# Side-chain replacements in a minibinder against DinB

The target was the bacterial putative damage-inducible protein DinB.

Target sequence: MPPTPTAADLFVARYRQMAGYNGWANRRLYGAAAGLAEDQYRAERGAFFGSVHGTLNHLLVTDRIWMRRLTGAGEAPSRLDTILFETLAALTPAREAEDTRLLAFIMGLGEADLVAPLAYANTAGQLFEQPLATVLDHLFNHQTHHRGQVHCLISGFLGKGAAPSLDLIQYQRETGLAAAA

Starting minibinder sequence: GIQVFAFKYDDEAPEKAREVVREAIKNYPEEDREAILDALEELIEKAEDKVEKNESGVHRIEVNENFTMVLTVAVRVRPGYPKRVAVVIKLRRR

All structures and effects on binding described here were predicted by computation, and none was measured.

## Strands 3 and 1 of the binder

The first variant replaced R with E at position 76, in strand 3 of the binder, and was predicted to weaken binding greatly. R76 had rested against target F105 and formed a salt bridge with target D113, whereas the variant could not be placed on the target with confidence. Glutamate would bring a negative charge close to that of D113, so the replacement probably turned an attraction into a repulsion. The starting design remained the running best.

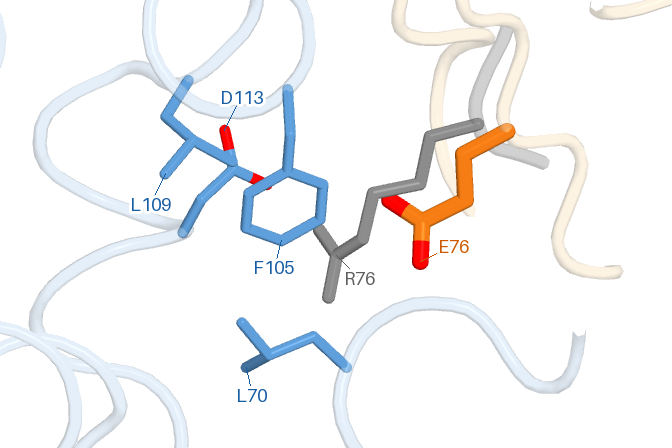
R to E at position 76, laid onto the earlier design's pose, with the old side chain in gray, the new one in orange and target L70, F105, L109 and D113 in blue. Here and below, any dashes link polar atoms that lie close in one sampled model; a bond that most other predictions lack is treated as absent in the text.

Changing I to V at position 2, in strand 1, gave a variant that was superior by the score, and it became the running best. Isoleucine had lain against target R27, while valine, one carbon smaller, only grazed it. Both are β-branched and suit a strand, and the lighter contact did not by itself explain the gain.

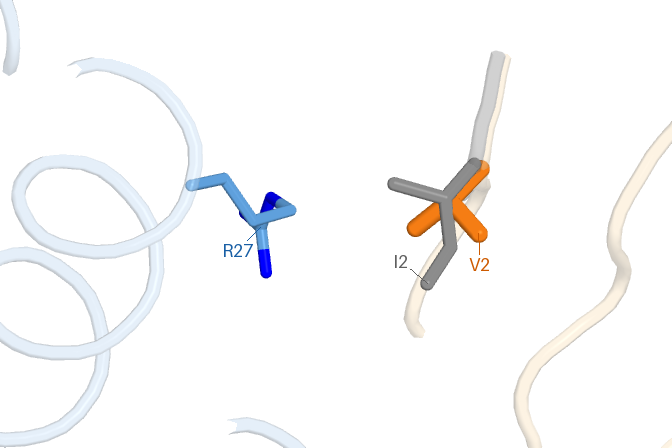
I to V at position 2, beside target R27.

Further along strand 1, V to L at position 4 was predicted to be very harmful. Valine had made only slight contact with target R27 and L103, yet with leucine no reliable complex emerged. The longer side chain may have crowded those residues or fitted the binder's own strand less well.

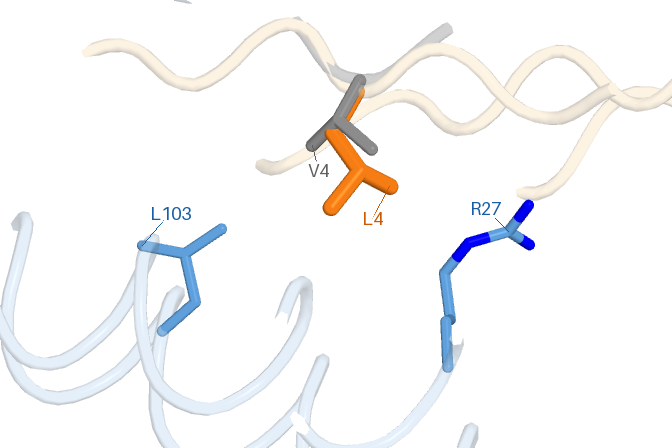
V to L at position 4, with target R27 and L103.

## The sheet opposite target E96 to F105

The replacement of K with M at position 90, in strand 4, was predicted to strengthen binding greatly. Lysine had leaned on target T100 and formed a hydrogen bond to it, whereas methionine settled against target E96, about a helical turn away. Partly burying a charged amine costs favorable interactions with water, so an uncharged chain of similar reach may have been worth more than the hydrogen bond. M90 joined V2 in the running best.

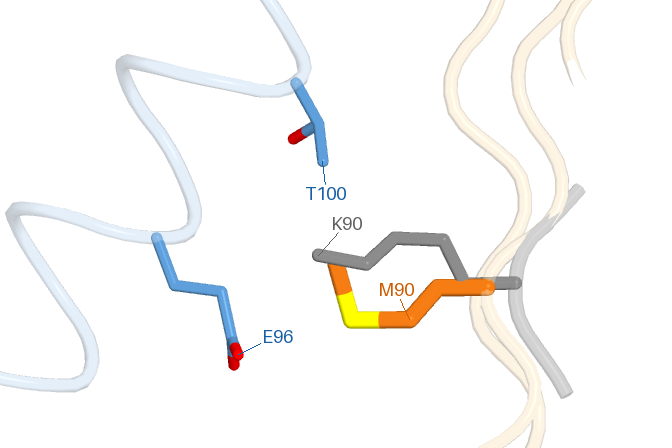
K to M at position 90, with target E96 and T100.

A variant with T to D at position 72, in strand 3, was far inferior by the score. Threonine had sat against target T100, and aspartate left the binder without a dependable placement. Aspartate lacks the methyl group of threonine, is costly to bury and is less suited to strands, any of which could have contributed.

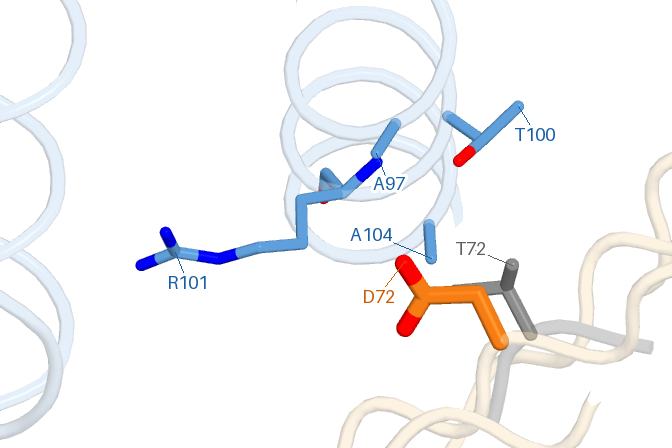
T to D at position 72, facing target A97, T100, R101 and A104.

In the same strand, R to H at position 76 was predicted to weaken binding. The salt bridge from arginine to target D113 disappeared, and its close packing with F105 gave way to glancing contacts with target L70, T71 and F105. Histidine is shorter and mostly neutral, so it plausibly lost the attraction without adding a repulsion. This would account for a smaller penalty than glutamate had incurred.

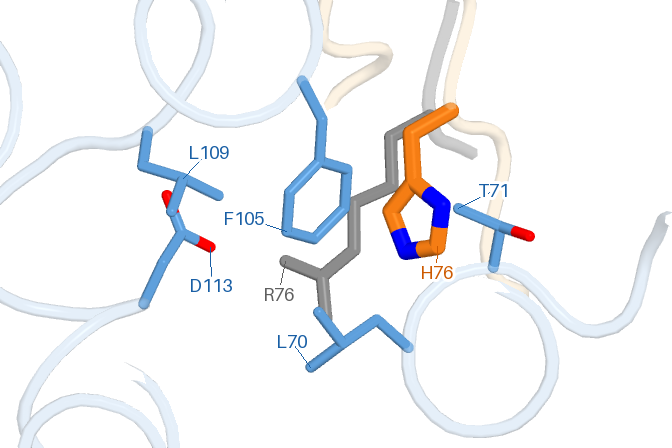
R to H at position 76, among target L70, T71, F105, L109 and D113.

Exchanging V for L at position 88, in strand 4, was predicted to be severely harmful. Valine had nestled against T100, L103 and A104 on one face of a target helix, but the leucine variant had no convincing bound arrangement. The sheet probably lay too close to the helix here to admit a longer side chain.

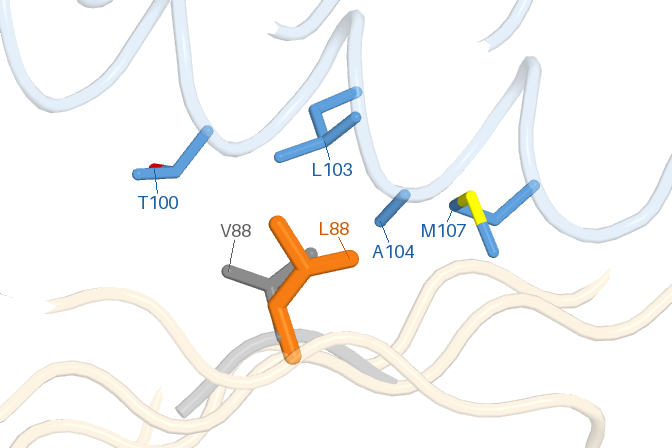
V to L at position 88, laid onto the earlier design's pose, with target T100, L103, A104 and M107.

The next variant carried V to S at position 88 and was far inferior to the running best by the score. Its placement was also uncertain, although crowding was an unlikely cause. Small, polar serine presumably could not supply the nonpolar surface that valine had presented to target T100, L103 and A104.

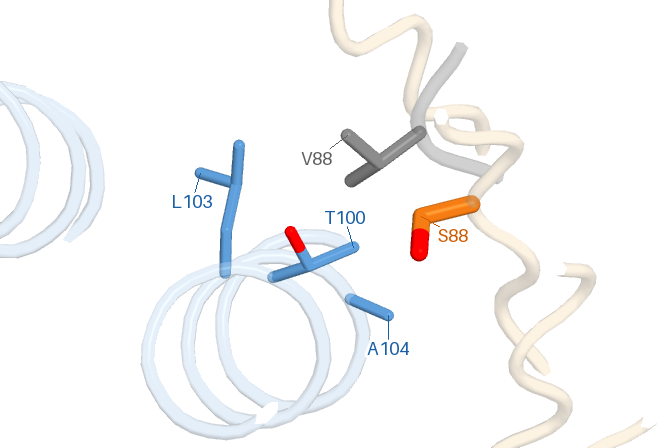
V to S at position 88, with target T100, L103 and A104.

With V to M at position 88, binding was predicted to weaken sharply. Methionine is hydrophobic and flexible, but it yielded no trustworthy model of the complex. Taken with leucine and serine, it suggested that the patch formed by target T100, L103 and A104 required both nonpolar character and the compact, β-branched shape of valine. The running best kept V88.

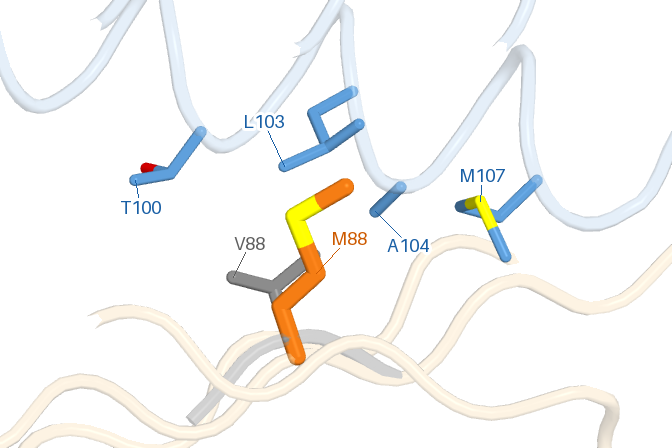
V to M at position 88, laid onto the earlier design's pose, near target T100, L103, A104 and M107.

## The loop after strand 3 and the neighboring strands

Replacing Y with T at position 81, in the loop between strands 3 and 4, was predicted to be harmful. Tyrosine had rested on A116 in a target loop, while threonine kept no consistent contact with the target. The shorter side chain apparently could not span the gap that the aromatic ring had bridged.

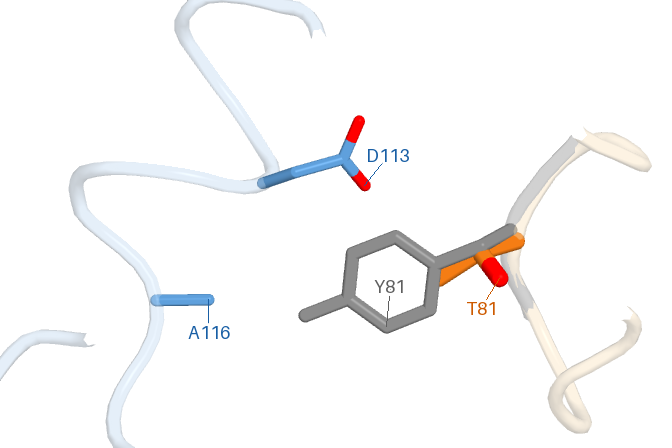
Y to T at position 81, with target D113 and A116.

In the same loop, R to F at position 78 proved far inferior by the score. Arginine had only brushed target P117, yet the phenylalanine variant could not be positioned reliably. So light a contact did not explain so large an effect. The loss of positive charge in the vicinity of target D113 was one possible cause, and a change in the shape of the loop was another.

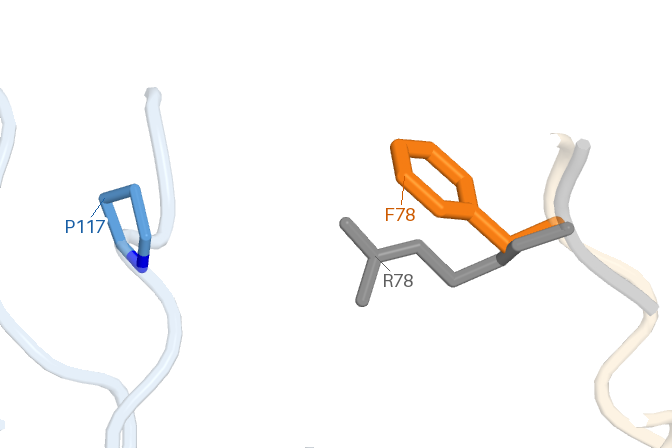
R to F at position 78, beside target P117.

The variant with F to D at position 7, in strand 1, was predicted to weaken binding markedly. Phenylalanine had been in marginal contact with target M107, and with aspartate the bound arrangement became uncertain. The interface contact offered little explanation, but a large hydrophobic residue can support the binder's own fold in a way that a small charged one cannot.

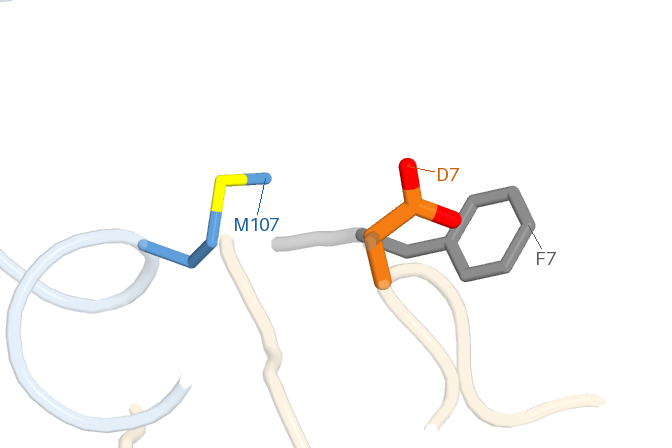
F to D at position 7, beside target M107.

R to E at position 76 was then tried on the running best containing V2 and M90, where it was predicted to be very harmful. The replacement removed the arginine that had contacted target F105 and paired with D113, and again no credible complex resulted. The gains made elsewhere evidently did not offset a charge reversal at this site in strand 3.

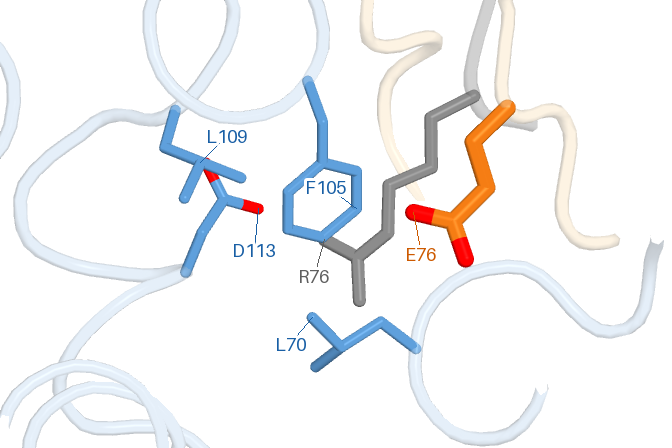
R to E at position 76, laid onto the earlier design's pose, with target L70, F105, L109 and D113.

Changing F to L at position 7 produced a variant far inferior by the score. As with aspartate, a faint contact with target M107 gave way to an uncertain placement of the whole binder. Because leucine is nonpolar, the charge of aspartate could not account for both results. The size or flat ring of phenylalanine seemed to matter, perhaps for packing within the binder.

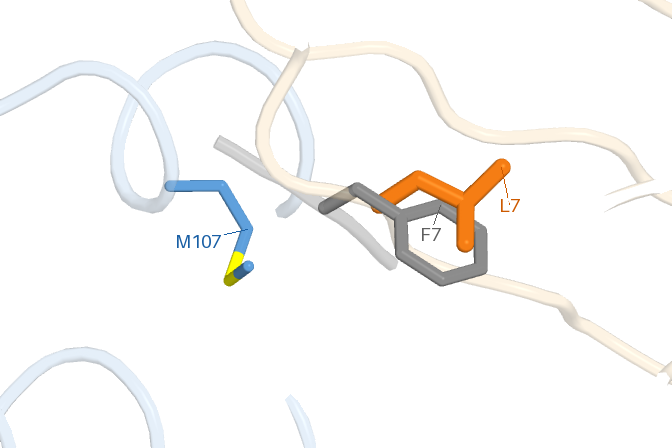
F to L at position 7, with target M107.

In strand 4, R to P at position 84 was predicted to weaken binding severely. Arginine had both lain against target D113 and formed a salt bridge with it, whereas the proline variant had no well-defined position on the target. Proline removes the charge, but it also lacks a backbone amide hydrogen and tends to disrupt strands. The two effects could not be separated.

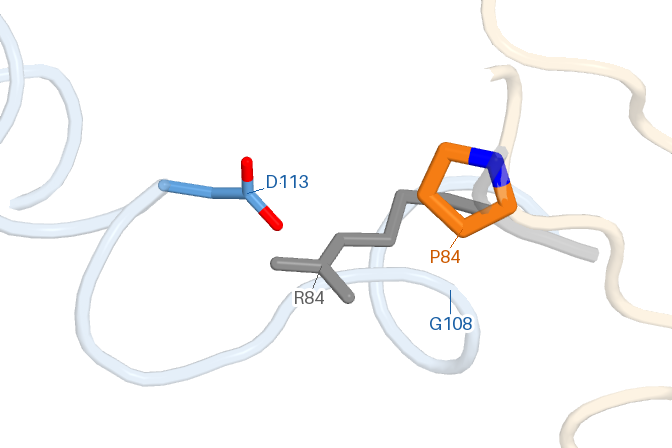
R to P at position 84, with target G108 and D113.

## Strand 4 opposite target A104 to G108

The replacement of A with G at position 86 was predicted to be very helpful. Alanine had pressed against target M107, while glycine only skimmed A104, M107 and G108. Elsewhere, binder A74 gained packing with target F105, and binder K8 no longer sat close to the similarly charged target R16. Removing the methyl group may have let the sheet settle more favorably on the helix, even though glycine is usually a poor strand former. G86 was carried forward with V2 and M90.

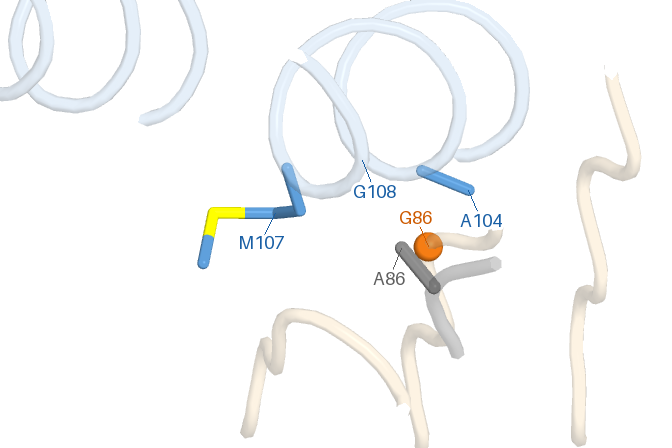
A to G at position 86, facing target A104, M107 and G108.

Against this new running best, G to S at position 86 was far inferior by the score. Serine made a hydrogen bond to the backbone of target A104 and packed against M107, both of which glycine had scarcely touched. However, binder T72, A74 and R84 lost their packing with target T100, F105 and D113, respectively, and binder K8 again approached target R16. Like alanine, serine appeared to gain local contact at the expense of the wider fit, and G86 was retained.

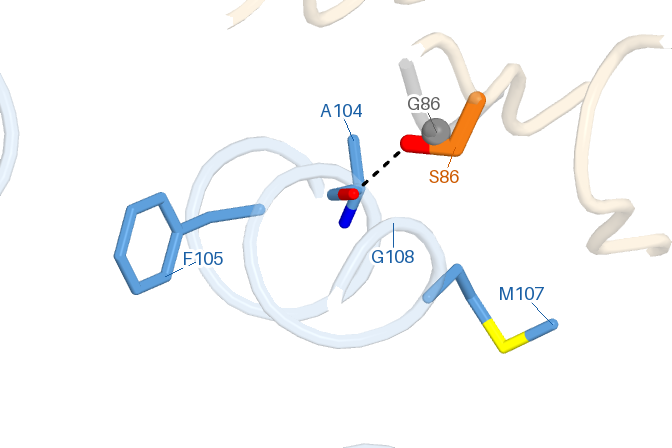
G to S at position 86, with target A104, F105, M107 and G108.

## The interface as a whole

The best design overall combined I to V at position 2, K to M at position 90 and A to G at position 86. It was far superior to the starting design by the score, and its interface was predicted with confidence.

Final minibinder sequence: GVQVFAFKYDDEAPEKAREVVREAIKNYPEEDREAILDALEELIEKAEDKVEKNESGVHRIEVNENFTMVLTVAVRVRPGYPKRVGVVIMLRRR

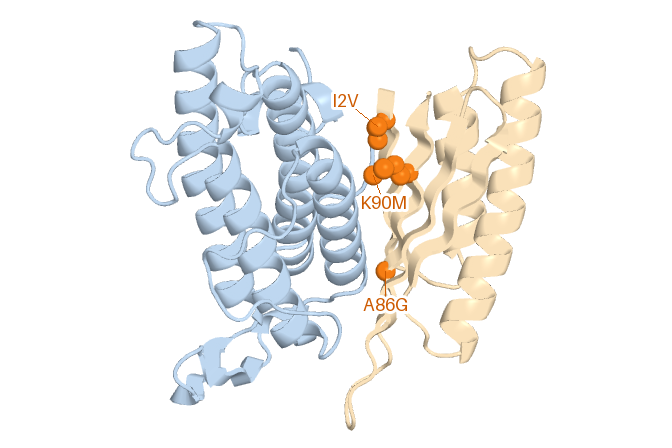
The whole final complex, with the target in pale blue, the binder in pale orange and the side chains that differ from the start as orange spheres.

The predictions favored a sheet of compact, uncharged residues against the target helix. Binder V88 met target T100, L103 and A104, binder T72 met T100, and position 86 did best with no side chain. Binder A6 lay against target L103 and M107, and binder A74 against A104 and F105, although neither alanine was varied. Beside target E96, methionine was preferred to lysine at position 90, while binder R92, also unvaried, supplied a salt bridge. Valine was preferred at position 2 and rested against target R27 in the final model.

Around target D113, the predictions favored long, positively charged side chains, with binder R76, R78 and R84 all forming salt bridges to it in the final complex. They also favored aromatic residues at position 81, which reached target A116, and at position 7, despite its scant contact. The changes they disfavored were acidic residues at positions 72 and 76, loss of those arginines or aromatic rings, longer side chains at positions 4, 86 and 88, and a small polar residue in place of V88.